The target was a polymerase nucleotidyl transferase domain-containing protein from Chloroflexota: MTALATETQLQALRERMRREQARAAKRAAEARAYLPEIVRILVARYGATRVVLFGSLARGDFDEDSDIDIAADNLAGVRLYRAMGELSRNAPCWVDLKPLDELPPAFCARVQDE

The starting binder was an antibody Fv: VH: QVQLRESGPGLVKPSQTLSLTCTVSGDSINNEAYHWNWIRQRPGRGLEWIGYIKYPGITKYNPSLRSRIAISLETAKNQLSLRLSSVSAADTAIYYCARLDQGPDDDDGSILFDFWGQGTLVTVSS VL: DIQMTQSPSSLSASVGDRVTITCRASHNIYIYLNWYQQKPGKAPKLLIYAADILESGVPSRFSGSGSRTDFTLTISSLQPEDFAAYYCQQLYSSRATFGQGTRLEIK

Predicted structure:
Amino acid sequence: MTALATETQLQALRERMRREQARAAKRAAEARAYLPEIVRILVARYGATRVVLFGSLARGDFDEDSDIDIAADNLAGVRLYRAMGELSRNAPCWVDLKPLDELPPAFCARVQDE
Amino acid sequence: QVQLRESGPGLVKPSQTLSLTCTVSGDSINNEAYHWNWIRQRPGRGLEWIGYIKYPGITKYNPSLRSRIAISLETAKNQLSLRLSSVSAADTAIYYCARLDQGPDDDDGSILFDFWGQGTLVTVSS
Amino acid sequence: DIQMTQSPSSLSASVGDRVTITCRASHNIYIYLNWYQQKPGKAPKLLIYAADILESGVPSRFSGSGSRTDFTLTISSLQPEDFAAYYCQQLYSSRATFGQGTRLEIK
């Protein structure tokens, strides 16, 4: 094994990482573009009065395997299930919908800081 | 009525690639409302999700199989496909395709597998 | 990933018995839990979605309950056609996972 083979391996790794970052940025932009529709559905159809974005999209480390993380109030039981399904139906990626009223206090404190 | 039907070779040799197709009738795979899934069941085992594809080509794969999976759409034939590379005896299973979404009650979203194919047995053997 | 653990893994019962199958999730999945029935040689069939809602055409002897991490499928009076495998399945995350299954056999 020579130093040239090692440098070639490192350059291939760097190029793969750049391509992954570009795909992640594209996915994050598509996810962000869908957020207004998420809010519209939850407010207009499901009666939410608070809709919170959290997780990797809110933090800025969204990647191509990430889901959109949303919490909303006034959702329980079958309404929660159906809302999540409707949000995910036309989304560019999976939407994880959490009931804001059922989140742990520590989790709620973190989400409000984000 | 929506129907799904798996097809492909029943026998695959170790280290080769397993290739299956699922033909959908009564609905379009171009419908952005649905996720089209592959699920398998090894002999005497439970169900294992392989991955999905959503029009126009958004995929997500089971992490334990991710490096070996490719799922694709053939929209002209209303089909989806599964390729699983480097197979071994552990990949012997009944393979199902299944539609996710369109729950039983209305146009509202759902998160359930509502239509399944009959399944096709794939045996990996020398 | 979210692990789904069913118990018991197998069960023998008589026609008319009340049967209870449990499913535990490794993470809070709220009510994003479905139950499927699978008869030998057939594809799985949806019984219950959203933890406790019966699919259309499913007999009322089937019921589901639970939320968060602990879920139960109950058959109130077992019928001959109910001898099958039963699976819970979460889809809170985009990566569906199933319980290992419960085989219900005639005693």

The site combined a helical stretch of the target around Tyr81, Met84 and Arg89, loops carrying Asp65, Asp67 and Trp94, and a strand running to Pro99. Below, antibody residues are marked VH or VL, unmarked residues are the target's, and numbering is sequential along each chain. All complexes were modeled, so the structures and binding outcomes are predictions rather than measurements.

## Variant 1: CDR-H1

VH H35F was computed to be favorable, and the variant became the current lead. Both histidine and phenylalanine lay against Trp94, so the gain may reflect a similarly sized but less polar ring suiting the indole. Elsewhere, VH Asp108 switched its salt bridge from Arg45 to Arg82.

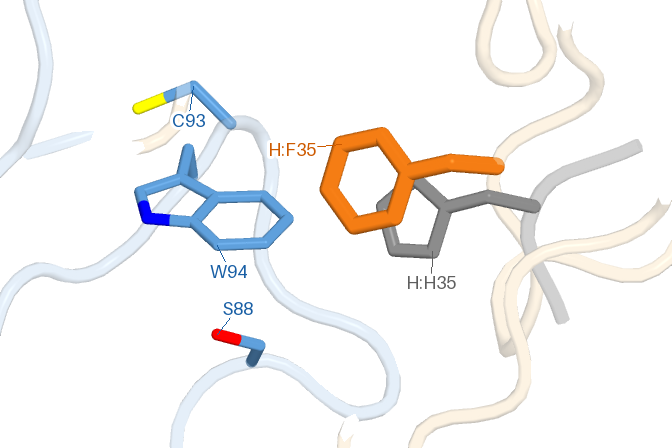
VH H35F beside Ser88, Cys93 and Trp94, with the old side chain in gray, the new one in orange and target residues in blue. These views use one predicted model apiece and draw its polar contacts as dashes; the text goes by what most predictions agree on, which may be fewer bonds.

## Variant 2: a CDR-H3 glycine

VH G103S was expected to reduce affinity. The glycine backbone had hydrogen-bonded to Arg89, whereas serine only grazed it, and the backbone of VH Pro104 lost its bond to Arg89 too. Glycine can adopt angles that other residues resist, which this loop may have needed.

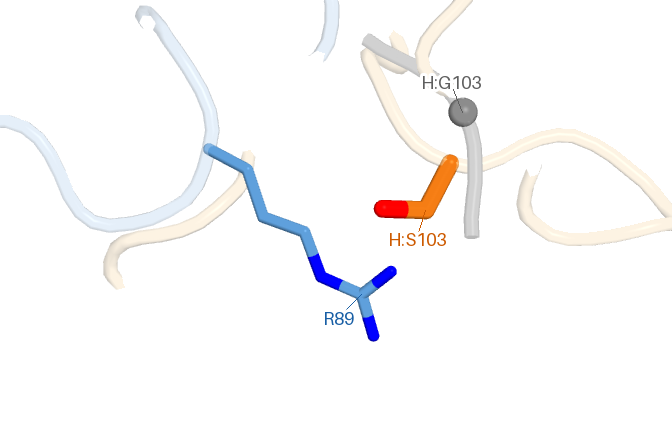
VH G103S near Arg89.

## Variant 3: adding a charge

VH S110R left predicted affinity essentially unchanged and was not kept. Serine and arginine alike only brushed Tyr81 and Gly85, and the added charge found no partner.

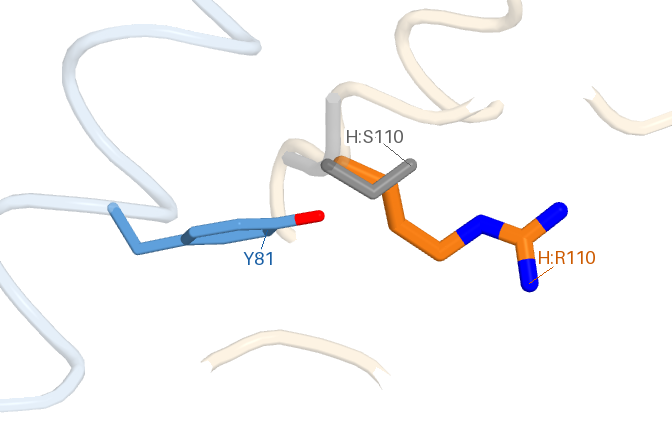
VH S110R near Tyr81.

## Variant 4: CDR-H3 and two VL loops

Combining VH P104T and S110P with VL Y32E and A50S was computed to be strongly unfavorable. No reliable pose emerged, so only the old contacts offered clues. VL Tyr32 had nestled against Leu80, Tyr81 and Met84 while hydrogen-bonding to the backbones of Leu80 and Leu97. Glutamate seemed a poor fit for that greasy pocket, though any of the mutations could have contributed.

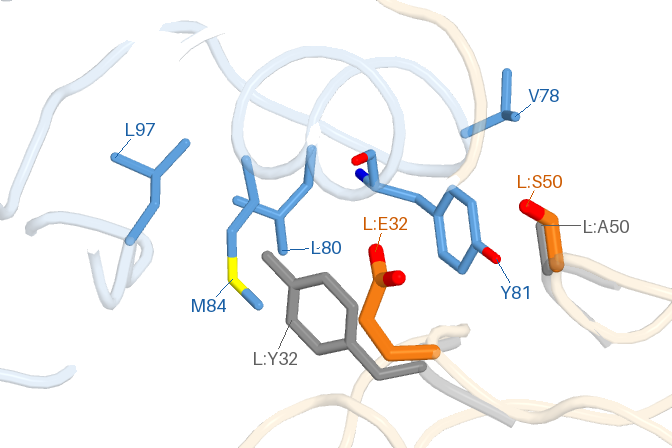
VL Y32E and A50S laid onto the earlier pose, with Val78, Leu80, Tyr81, Met84 and Leu97.

## Variant 5: larger rings

VH F35W and I58Y, together with VL Y32W, were expected to lower affinity. VH Trp35 reached Cys93 as well as Trp94, and VH Tyr58 added Pro92 to its contact with Arg27. VL Trp32 kept the nonpolar contacts but lost tyrosine's hydrogen bonds, while VL Asn34 lost its bond to Tyr81. The extra surface may not have repaid those polar losses.

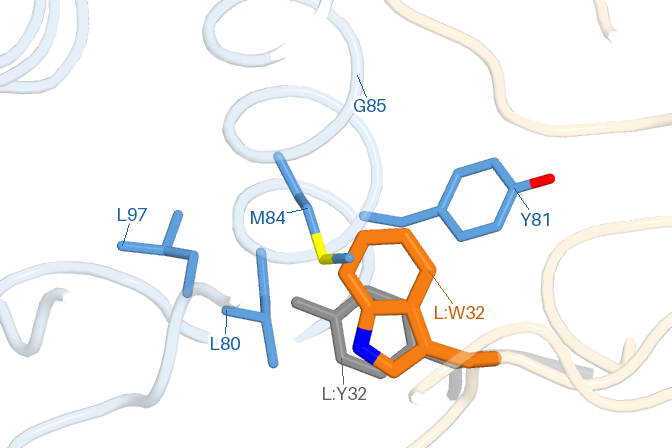
VL Y32W among Leu80, Tyr81, Met84, Gly85 and Leu97.

## Variant 6: between Tyr81 and Trp94

On its own, VH I111F was computed to be unfavorable. Phenylalanine retained isoleucine's contacts with Tyr81, Met84, Gly85 and Trp94 and also reached Ser88. However, the backbones of VH Gln102, Gly103 and Pro104 all lost hydrogen bonds to Arg89, suggesting that the bulkier ring displaced the loop.

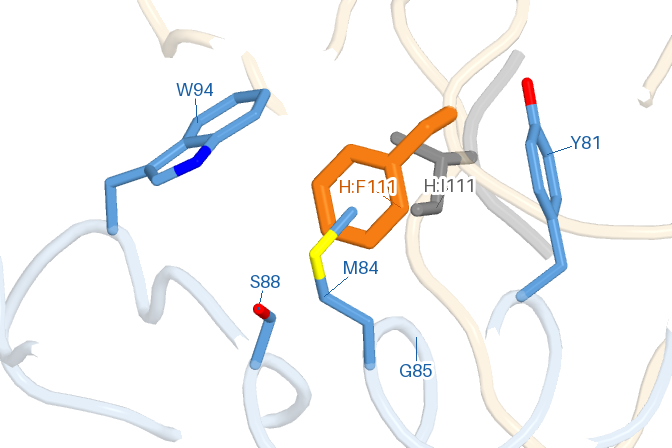
VH I111F with Tyr81, Met84, Gly85, Ser88 and Trp94.

## Variant 7: around Tyr81

A large drop in affinity was expected for VH S110N and I111L with VL Y49L and A50L. VH Ile111, VL Tyr49 and VL Ala50 had all rested against Tyr81. Reshaping them together may have spoiled that fit, but the variant's placement was too uncertain to tell.

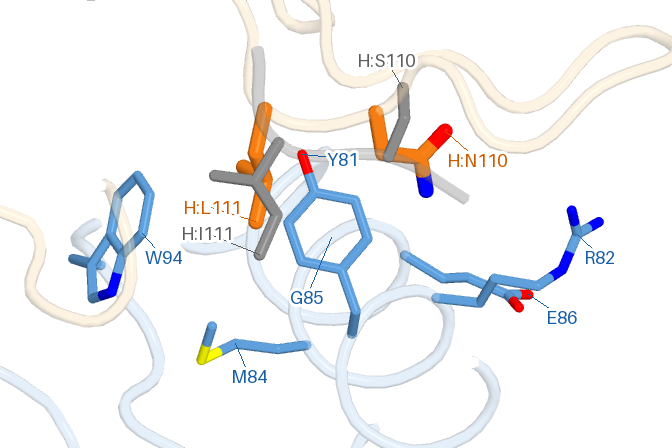
VH I111L and S110N with Tyr81, Arg82, Met84, Gly85, Glu86 and Trp94.

## Variant 8: both CDR3 loops

VH P104V, D106S and D108K plus VL L91I were expected to enhance affinity, and this variant became the current lead. The contacts did not readily explain why. VH Lys108 gave up aspartate's salt bridge and put a like charge against Arg82, although its backbone bonded to Arg89. VH Val104 lost proline's backbone bond to Arg89, VH Ser106 merely skimmed that arginine, and VL Ile91 stayed against Trp94. New hydrogen bonds, from the VH Asp107 backbone to Arg45 and from VL Tyr49 to Arg82, may have compensated.

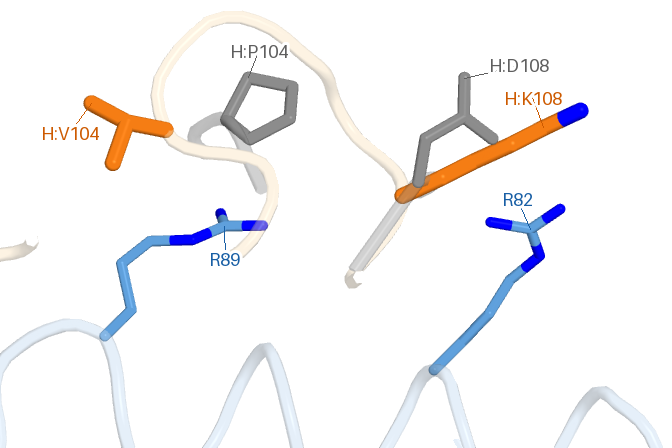
VH D108K and P104V with Arg82 and Arg89.

## Variant 9: the glycine in a new setting

Retried in the remodeled loop, VH G103S was again computed to be unfavorable. Its backbone bond to Arg89 disappeared, as did backbone bonds from VH Asp107 to Arg45 and from VH Gly109 to Arg82. Such distant losses supported a role for glycine in shaping the loop.

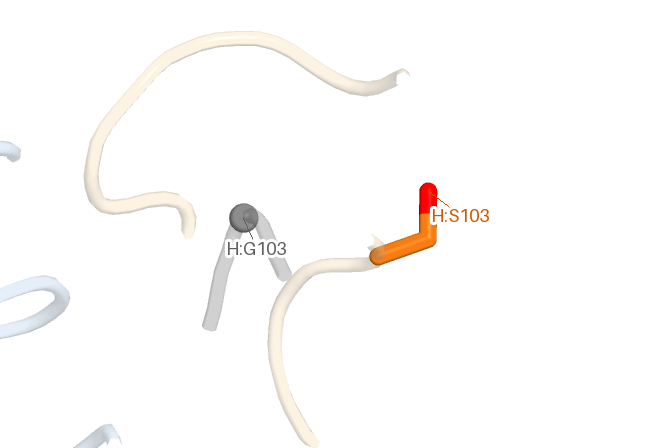
VH G103S, with the old binder laid onto the new pose and no target residue close enough to draw.

## Variant 10: a CDR-L3 serine

Affinity was expected to fall with VL S94I. Serine had both touched Trp94 and hydrogen-bonded to Asp67. Isoleucine managed only the former, and VL Ile91 lost contact with Trp94. A small hydroxyl side chain apparently suited this border between aromatic and acidic surfaces.

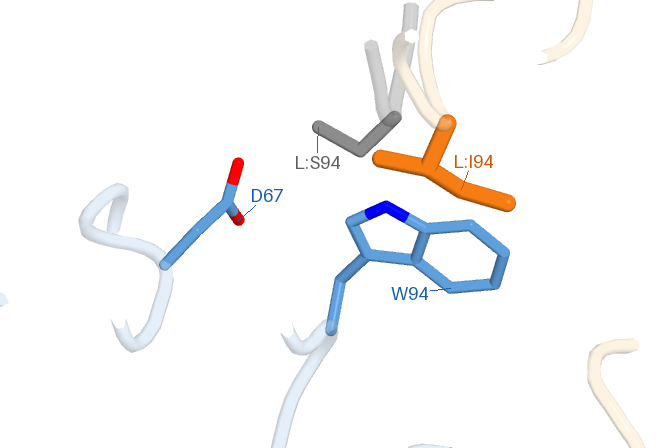
VL S94I with Asp67 and Trp94.

## Variant 11: CDR-H3 and CDR-L1

The combination of VH Q102L and D107E with VL Y30I was computed to be unfavorable. VH Leu102 kept glutamine's contacts with Gly85, Ser88 and Arg89 but not its backbone bond to Arg89, and VH Glu107 lost the backbone bond to Arg45. VL Tyr30 had spanned Leu80, Pro99 and Glu102, whereas isoleucine reached only Pro99. The cost could not be assigned to any one mutation.

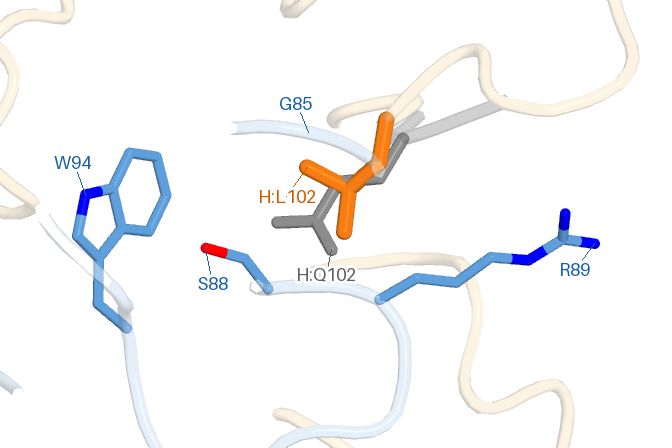
VH Q102L with Gly85, Ser88, Arg89 and Trp94.

## Variant 12: the VH loops

VH A33D, G109W, I111H and L112I together were expected to reduce affinity sharply. The model could not place this variant with confidence. VH Ala33 had touched Arg89, the VH Gly109 backbone had bonded to Arg82, and VH Ile111 had filled a largely nonpolar spot. Bulk in place of glycine and polarity in place of isoleucine were plausible, unproven causes.

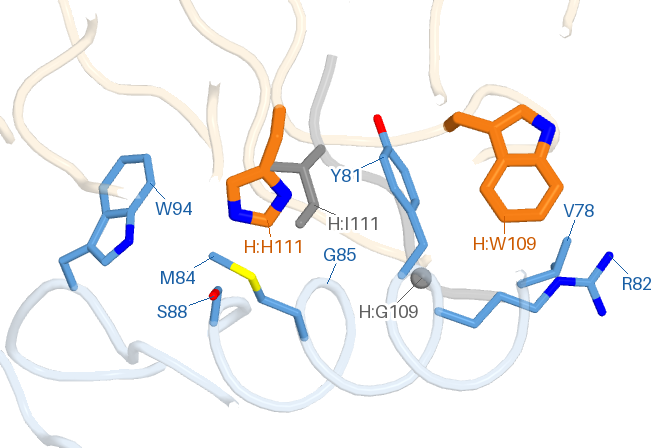
VH I111H and G109W with Val78, Tyr81, Arg82, Met84, Gly85, Ser88 and Trp94.

## Variant 13: leucine with new partners

VH Q102L and K108S with VL Y92A were computed to be favorable, making this variant the current lead. This time VH Leu102 preserved the backbone bond to Arg89 and extended to Trp94. VH Ser108 removed the like charge beside Arg82 and bonded to it through the backbone. These gains may have outweighed the loss of VL Tyr92's hydrogen bond to Lys98 and of backbone bonds from VH Gly103, Asp107 and Gly109. Since VH Q102L also appeared in variant 11, the credit belonged to the combination.

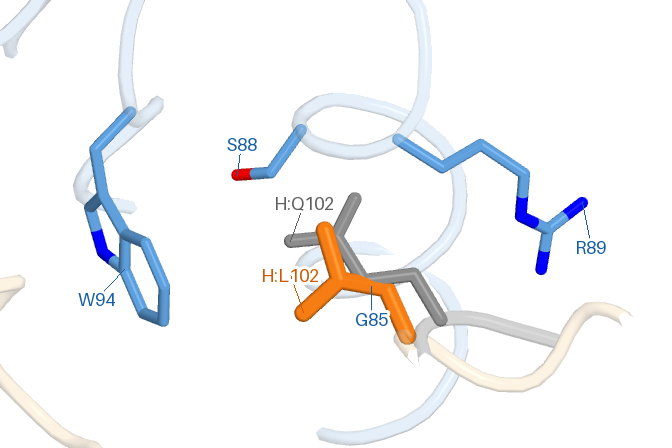
VH Q102L alongside Gly85, Ser88, Arg89 and Trp94.

## Variant 14: small polar side chains

Lower affinity was expected from VH S108N with VL Y49S and A50S. VH Asn108 made no lasting contact where serine had bonded to Arg82, and VH Leu102 lost its bond to Arg89. Both VL serines still touched Tyr81, but VL Ser50 lacked alanine's contact with Val78. Small polar groups probably covered this patch less well.

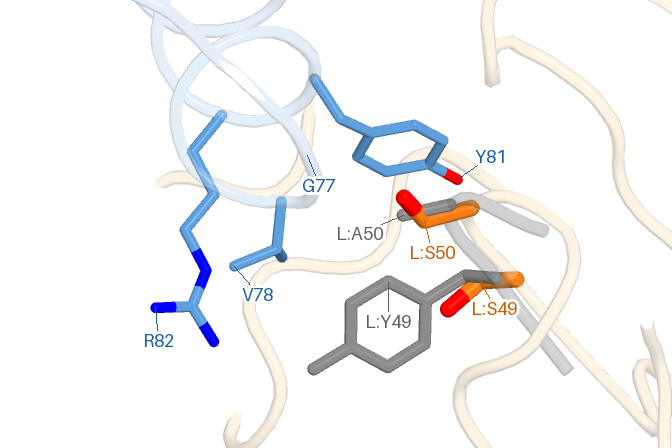
VL A50S and Y49S with Gly77, Val78, Tyr81 and Arg82.

## Variant 15: outside the contact area

VH N30T was computed to be roughly neutral and was not carried forward. Neither side chain steadily engaged the target. VH Ile58 gained contact with Pro92 and VH Gly103 regained its bond to Arg89, without evident benefit.

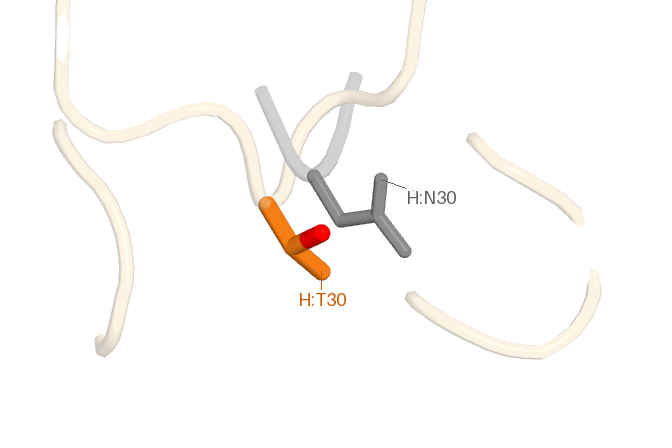
VH N30T, with no target residue close enough to draw.

## Variant 16: methionine and aromatics

VH V104M with VL A50F and R95Y was computed to be highly unfavorable. No dependable pose was found. VH Val104 had leaned on Arg89, VL Ala50 had fitted against Val78 and Tyr81, and VL Arg95 had formed a salt bridge with Asp65. Crowding, the lost charge pair or both could have been responsible.

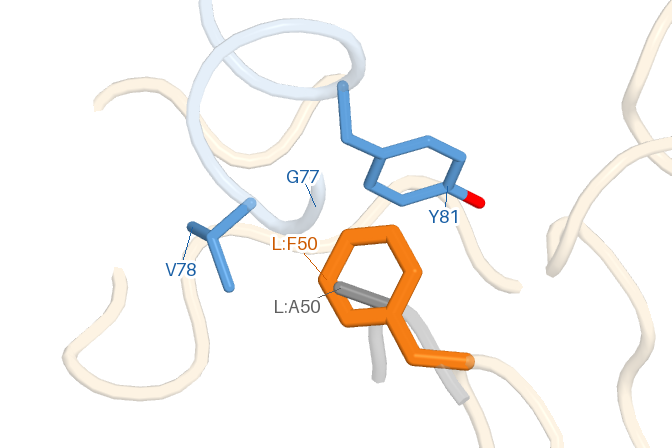
VL A50F with Gly77, Val78 and Tyr81.

## The resulting design

Variant 13 was the best overall: VH: QVQLRESGPGLVKPSQTLSLTCTVSGDSINNEAYFWNWIRQRPGRGLEWIGYIKYPGITKYNPSLRSRIAISLETAKNQLSLRLSSVSAADTAIYYCARLDLGVDSDSGSILFDFWGQGTLVTVSS VL: DIQMTQSPSSLSASVGDRVTITCRASHNIYIYLNWYQQKPGKAPKLLIYAADILESGVPSRFSGSGSRTDFTLTISSLQPEDFAAYYCQQIASSRATFGQGTRLEIK

It carried VH H35F, Q102L, P104V, D106S and D108S, with VL L91I and Y92A. Its predicted affinity was far better than the starting antibody's, and the modeled interface was of moderate confidence.

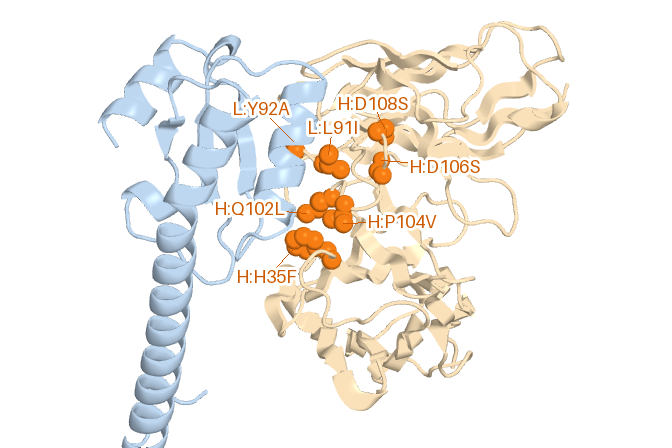
The whole final complex, with the target in pale blue, the binder in pale orange and side chains that differ from the start as orange spheres.

## What this target wants

The predictions favored close nonpolar coverage of Trp94 and Tyr81. VH Phe35, Leu100 and Leu102 met Trp94, while VH Ile111 and VL Tyr32, Tyr49 and Ala50 surrounded Tyr81. Every variant that replaced one of those Tyr81 partners fared worse, though only VH I111F was tested alone.

Polar anchors completed the interface. VL Tyr32 bonded to the Leu97 backbone, VL Ser94 bonded to Asp67, and VH Lys60, VH Arg66 and VL Arg95 supplied positive charge to the Asp65 and Asp67 patch. CDR-H3 met Arg82 and Arg89 through backbone hydrogen bonds, with no salt bridge to either in the best design.

The models therefore favored keeping glycine at VH 103, a small hydroxyl side chain at VL 94 and an aromatic with a hydroxyl at VL 32. They argued against adding bulk around Tyr81, and against trading the polar anchors for more nonpolar surface.